The target is a bacterial DUF1667 domain-containing protein.

Target sequence: MKILTCIVCPVGCKIKIDEDGNIQGARCDRGVGFVKRELLSSERILTTTVKIEGGIVRVIPVKSSRPVSKNKLRDIVKRISNISVPAPINRGDVVYEDNDVKLVATRSVPEREDV

Starting binder sequence: GFYLANVKVELEDKDGEEYYAEAPVLFKEEDDGKDPRPLLIEDDDDFSDDEKIQIMEKVSSLTFKEMINKFDVEEVN

The two are predicted to dock like this:
Amino acid sequence: MKILTCIVCPVGCKIKIDEDGNIQGARCDRGVGFVKRELLSSERILTTTVKIEGGIVRVIPVKSSRPVSKNKLRDIVKRISNISVPAPINRGDVVYEDNDVKLVATRSVPEREDV
Amino acid sequence: GFYLANVKVELEDKDGEEYYAEAPVLFKEEDDGKDPRPLLIEDDDDFSDDEKIQIMEKVSSLTFKEMINKFDVEEVN
Repeated sequence: MKILTCIVCPVGCKIKIDEDGNIQGARCDRGVGFVKRELLSSERILTTTVKIEGGIVRVIPVKSSRPVSKNKLRDIVKRISNISVPAPINRGDVVYEDNDVKLVATRSVPEREDV
Repeated sequence: GFYLANVKVELEDKDGEEYYAEAPVLFKEEDDGKDPRPLLIEDDDDFSDDEKIQIMEKVSSLTFKEMINKFDVEEVN
């Protein structure tokens, strides 16, 4: 059972959501729409890759430090798709951070040795 | 360009037992002609955080030649 306060209008209705997704307590259609958007905006750990310069591999797998809204995933990935970071990177290092996301390395990538 | 591949990878559970997972993964074609890079697991609601981390780690190590030989690949926009 989850309880939300609707923020769409000044009334501030208390809206109950059961585990089946049934909605109770909404006083207007805008409140119902707000609850449905909150249910569809689920959070999950983002996994992706970042380009790495001078490492033994070309990319480093990363994860978000906190869950990220599903509807932000594509925009975040688009923003990072062209950046590069220098090797070496250690597992757990913060590879990228902005206002929406902090990405940490899931493996270490050593610097490639010159011959 | 972008590529969508239905990747099939071996994962490990907490006990070290291997099992297959199948997931659609979006890849980005790099401008410099280097191997496509995996960016995002599509429809990731079916996977735990640990599974997503393993999937991304395994696909990130593949060359383009390995990806084409291993998966069905569809180019998207």

All structures described here, and every gain or loss in binding, are computed rather than measured.

The variant P36F+I53E+E57D is a poorer predicted binder than the starting design, which serves as the template until a variant improves on it. In the binder's first helix, E53 trades packing against target K63 for a salt bridge, while the shorter D57 loses the hydrogen bond to target T106 and most contact with P61. F36, like the proline before it, finds no steady partner.

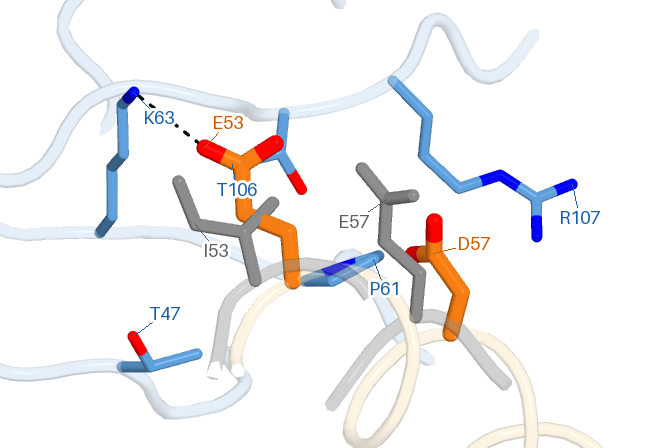
I53E and E57D near target P61, K63 and T106, with old side chains in gray, new ones in orange and target residues in blue. Only one of the repeated predictions is pictured each time, with dashes for its possible hydrogen bonds; only those that persist from model to model count as bonds in the text.

With D44Y+K52L+I53A, predicted affinity is much lower. Y44 lies against target R44, K70 and L73 but cannot keep the aspartate's salt bridge to R44. L52 loses the hydrogen bond to the target I45 backbone, and A53 no longer reaches target K63 or T106. The added aromatic surface apparently cannot offset these losses.

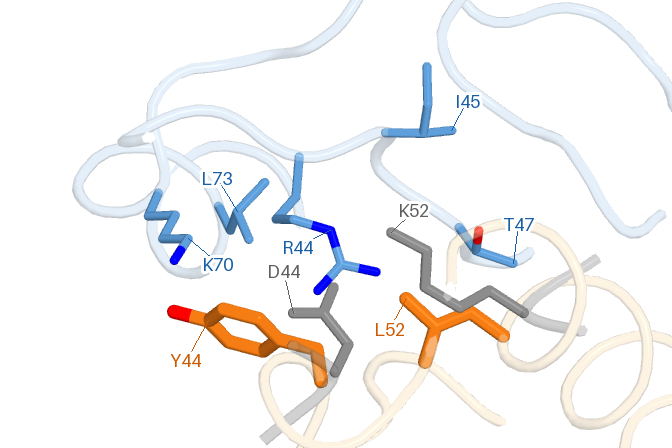
D44Y and K52L beside target R44, I45, K70 and L73.

D32Y+I41Y+M56H is expected to be a much weaker binder. M56 rests on the target strand T47–T49, whereas the more polar, less flexible histidine meets target V59 in a shifted pose. Y41 gains a backbone hydrogen bond to target R44, and Y32 makes no lasting contact. Lost packing over the threonines plausibly contributes.

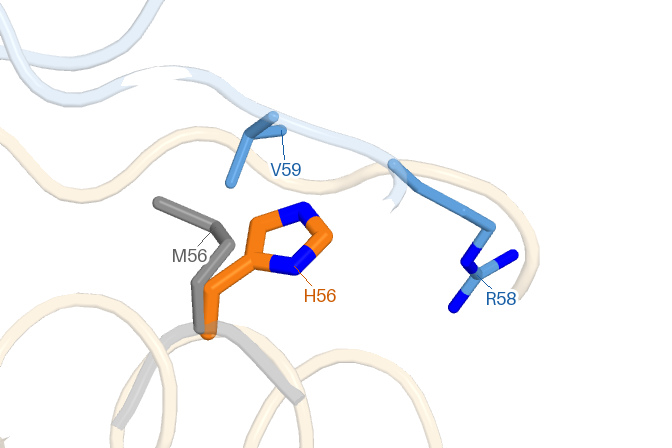
M56H near target R58 and V59, with the old binder superimposed on the new pose.

Predicted affinity is also far lower for E42W+D49E+E57P. The complex cannot be modelled reliably, so only the old contacts offer clues. Tryptophan cannot reproduce the salt bridge from binder E42 to target R74. Proline removes the side chain that meets target P61 and T106, and it may distort the binder's first helix.

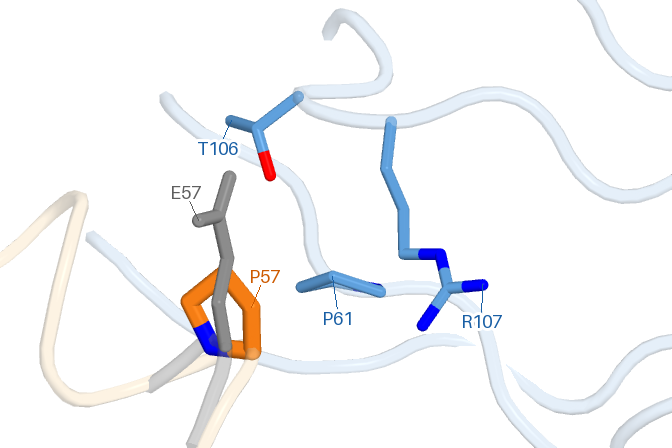
E57P near target P61, T106 and R107, with the variant placed in the earlier design's pose.

P36V+D49E+S60A is a better predicted binder and becomes the template. D49 lies against target I45, while the longer E49 reaches target K63 and forms a salt bridge. V36 and A60, at positions that previously did little at the interface, both make backbone hydrogen bonds to target R58. Replacing proline frees a backbone NH, and alanine suits a helix, so any of the three replacements could contribute.

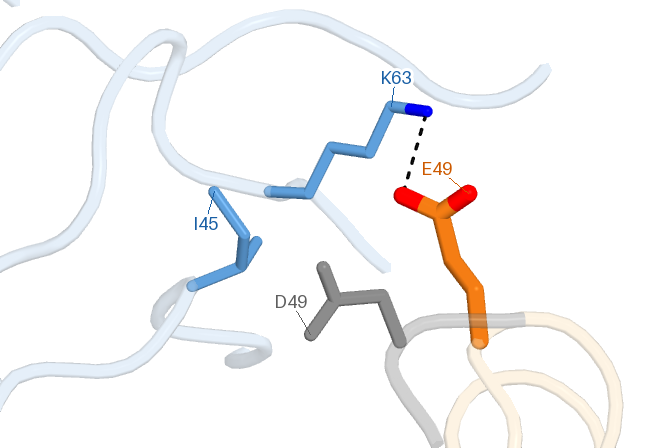
D49E with target I45 and K63.

Against this new template, P38L+L40F+E49R has much lower predicted affinity. No dependable pose emerges. In the template, binder P38 sits on target T49, and binder L40 fits against target L73, R74 and V77, where bulkier residues may be hard to accommodate. R49 would also put a positive charge where glutamate pairs with target K63.

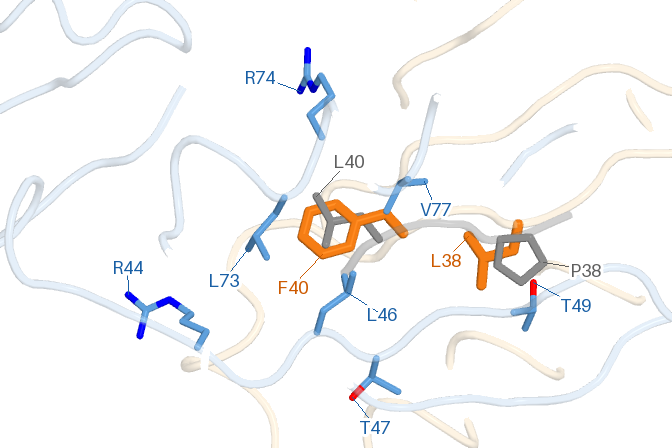
L40F and P38L among target T49, L73, R74 and V77.

The variant L26W+K28Q+P38L is a far poorer predicted binder. Its placement on the target is again uncertain. It gives up the lysine that hydrogen-bonds to target N82 and the S81 backbone, and adds a large ring near target R74 and V77. Sharing P38L with the preceding variant makes that replacement a suspect, though not an isolated cause.

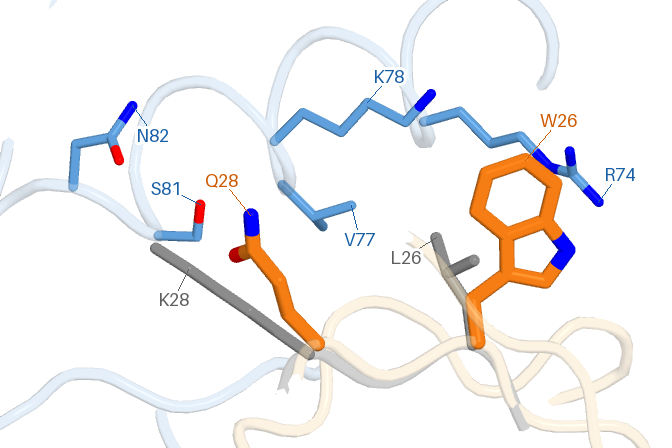
L26W and K28Q near target R74, V77, S81 and N82, with the variant placed in the earlier design's pose.

With I41V+M56L+I68K, predicted affinity is higher, and all three replacements pass into the template. L56 still covers target T47–T49, though no longer P61. V41 keeps the backbone hydrogen bond to target R44, and nearby binder D43 now engages that arginine through both backbone and charge as binder D44 releases it. Position 68 has no steady target contact before or after. A better-seated loop or the less flexible leucine may help, but the contacts do not settle the cause.

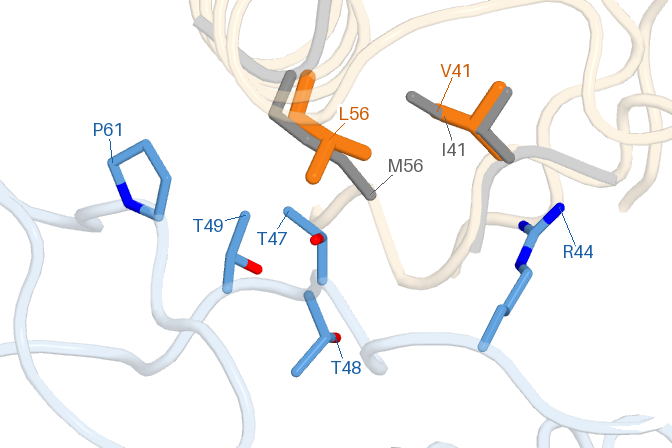
M56L and I41V with target R44, T47–T49 and P61.

F2Y+L26W+P38Q is expected to bind much more weakly than the updated template. Y2 stays against target K78, W26 spreads from target R74 to V77 and K78, and Q38 keeps the backbone bond to target T49 while touching S81. These local contacts do not explain the decline. It may arise elsewhere: hydrogen bonds to target N82 and R58 disappear, and binder R37 approaches the like-charged target K51.

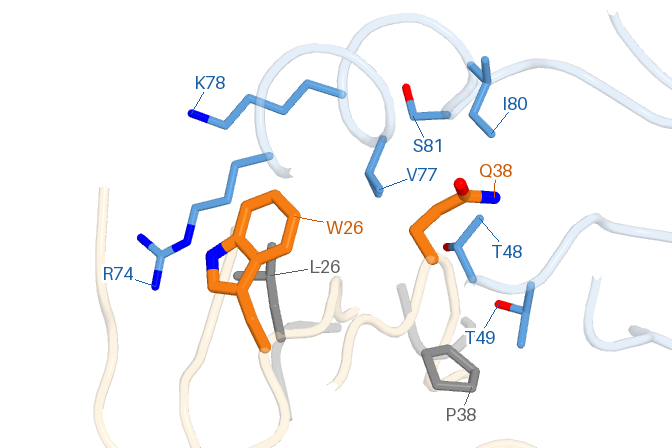
P38Q and L26W beside target T49, R74, V77, K78 and S81.

L26Y+V36D+I53V gives a much poorer predicted binder. Y26 adds packing and a hydrogen bond at target K78, but D36 loses the backbone bond to target R58. The smaller V53 keeps target P61 and lets go of T106, and binder E49 no longer lies against target K63. As with tryptophan, extra contact at binder position 26 seems insufficient to cover losses elsewhere.

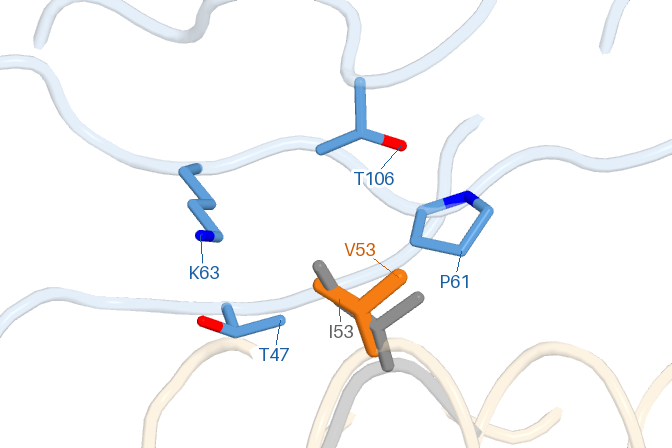
I53V with target T47, P61, K63 and T106.

For K28L+L39S+D45Y, predicted affinity is far lower. L28 touches target S81 but lacks the lysine's hydrogen bonds, and Y45 forfeits the salt bridges to target R44 and K70. S39 hydrogen-bonds to target T48 yet cannot supply leucine's nonpolar contact with target V77. The binder changes position, plausibly because separate anchors are disturbed together.

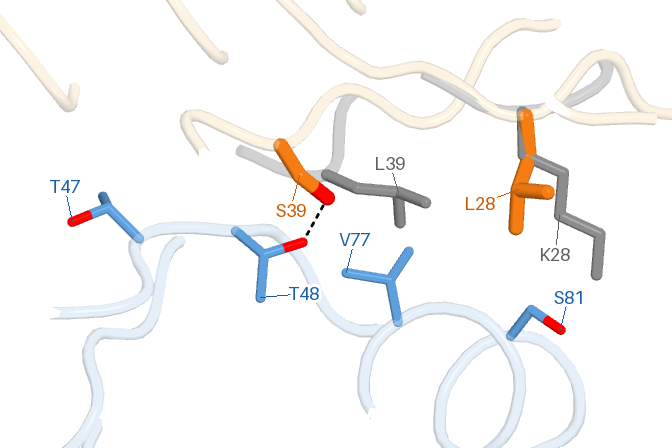
L39S and K28L near target T48, V77 and S81, with the old binder superimposed on the new pose.

A much weaker binder is expected from V36D+I53Q+L56V. D36 again lacks the backbone bond to target R58, and Q53 gains a hydrogen bond to target T106 but leaves P61. V56 only grazes target T47–T49, which suggests that valine is too short to span the gap that leucine or methionine fills.

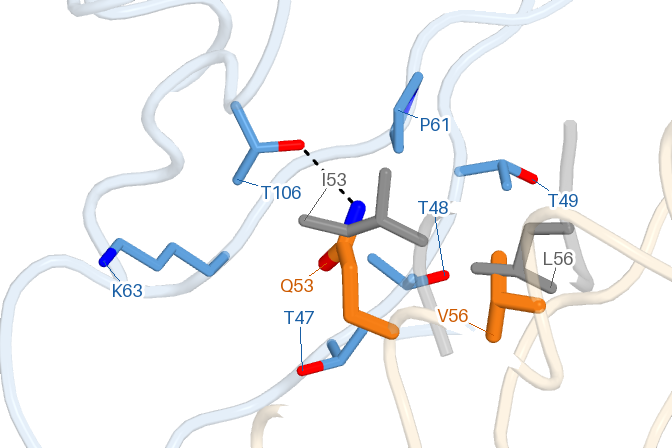
I53Q and L56V facing target T47–T49, P61 and T106.

L39V+E49D+I53T is likewise a far poorer predicted binder. V39 retains contact with target V77 but loses S81 and the backbone bond to T48, and the pose moves. D49 forms a salt bridge with target K63, and T53 hydrogen-bonds to target T106. These polar gains apparently do not compensate for the disturbed strand pairing.

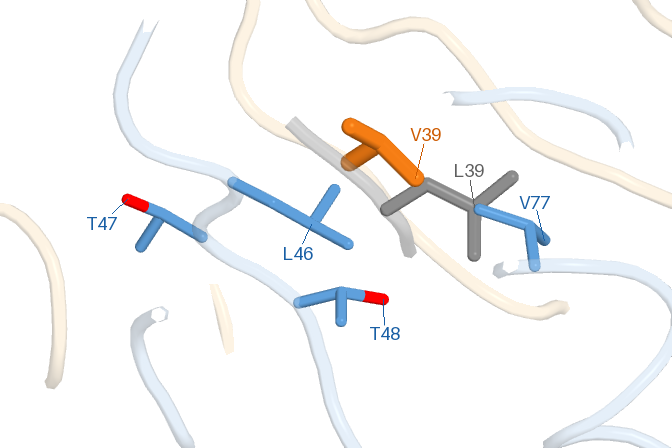
L39V near target T48 and V77, with the old binder superimposed on the new pose.

Predicted affinity is lower with L4Q+R37A+D45F. Binder R37 hydrogen-bonds to target T49 and S81 and lies along V50 and K51, and alanine does none of this. F45 exchanges the salt bridges to target R44 and K70 for packing against target K2, L39 and R44. Q4 gains a hydrogen bond to target R74, and new salt bridges from binder E30 and D44 may soften the loss.

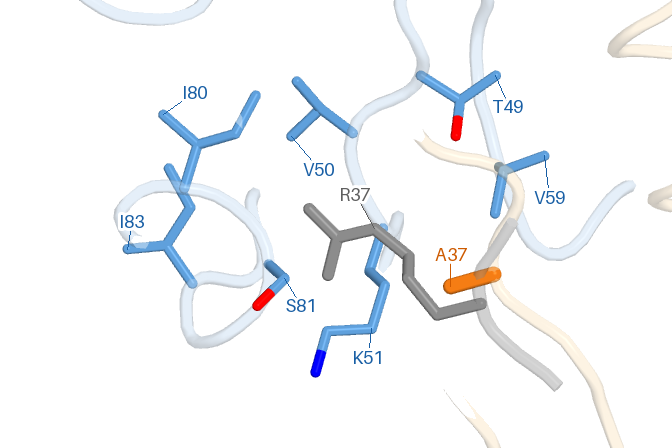
R37A among target T49, V50, K51 and S81.

The variant K28N+V36L+P38D is expected to be a much weaker binder. The short N28 no longer reaches target S81 or N82, and L36 loses the backbone bond to target R58. In an altered pose, D38 bonds to target S81 instead of T49 and sits against V77, a nonpolar neighbour that probably suits a carboxylate poorly. Binder L39 also loses its hold on that valine.

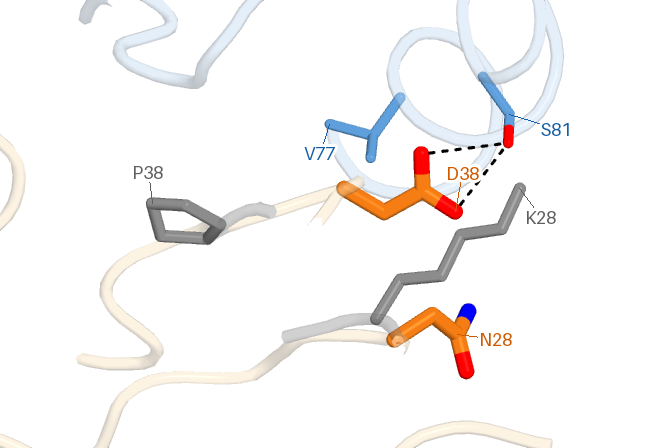
P38D and K28N near target V77 and S81, with the old binder superimposed on the new pose.

E30N+E57H+A60I has much lower predicted affinity. H57 remains against target P61 but loses the salt bridge to R107. The new isoleucine contacts target T49, V59 and I60 while giving up the backbone bond to target R58, perhaps because its bulk prevents a close approach. Binder position 30 has little contact in either form.

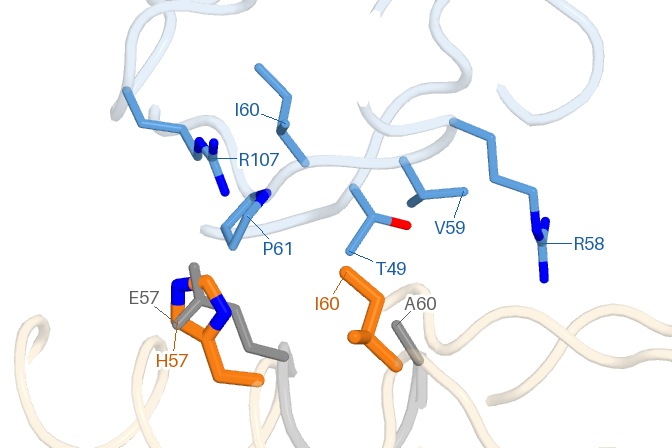
A60I and E57H with target R58, V59, P61 and R107.

E30V+E49D+K52S is a poorer predicted binder. The shorter D49 keeps target I45 but loses K63 and the hydrogen bond to T47. S52 still touches target T47, and V30 has no steady partner. Removing the lysine should relieve repulsion from target R44, yet binder D43 and D45 both lose their salt bridges to that arginine, which may outweigh the relief.

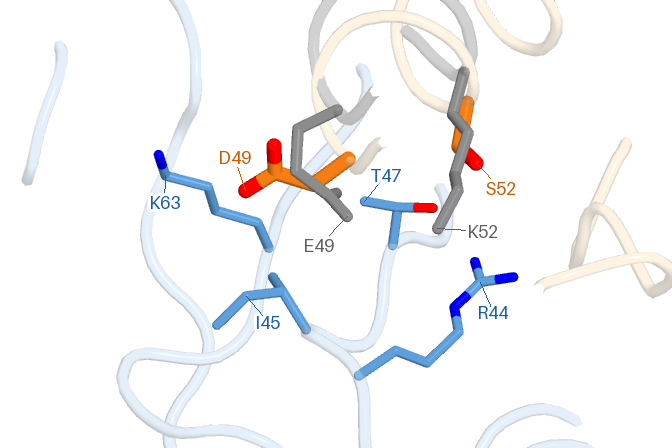
E49D and K52S beside target R44, I45, T47 and K63.

The best design overall is the template carrying P36V+I41V+D49E+M56L+S60A+I68K. It is expected to be a much stronger binder than the starting design, and its interface is modelled with confidence.

Final binder sequence: GFYLANVKVELEDKDGEEYYAEAPVLFKEEDDGKDVRPLLVEDDDDFSEDEKIQILEKVASLTFKEMKNKFDVEEVN

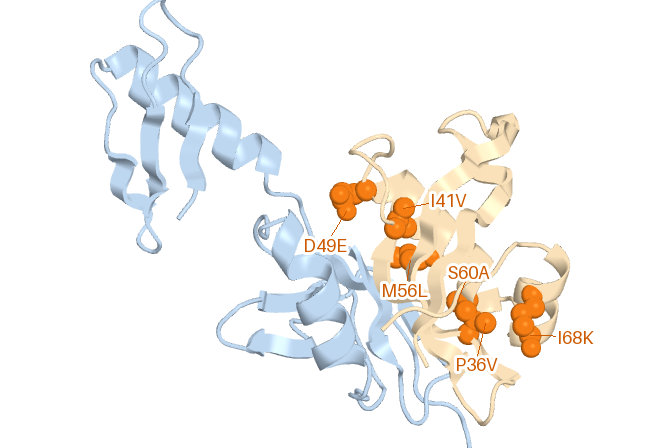
The final complex, with the target in pale blue, the binder in pale orange and side chains that differ from the start as orange spheres.

The predictions favor a binder whose third strand, at positions 36–41, makes backbone hydrogen bonds to target R58, T49, T48 and R44. Along it, they prefer valine at 36 and 41, a long, hydrogen-bonding arginine at 37, proline at 38, and leucines at 39 and 40 against the target helix bearing L73 and V77. Binder K28 ties down target S81 and N82, while the acidic binder residues E42, D43 and D45 complement target R74, R44 and K70.

On the binder's first helix, the favored pattern is glutamate at 49 near target K63, isoleucine at 53 across target P61 and T106, leucine at 56 over target T47–T49, glutamate at 57 paired with target R107, and a small alanine at 60. Because replacements always come in groups, these individual preferences remain inferences. Taken together, the predictions disfavor shortening the nonpolar anchors, exchanging the loop's acids for aromatics, and adding side-chain contact at the cost of backbone hydrogen bonds.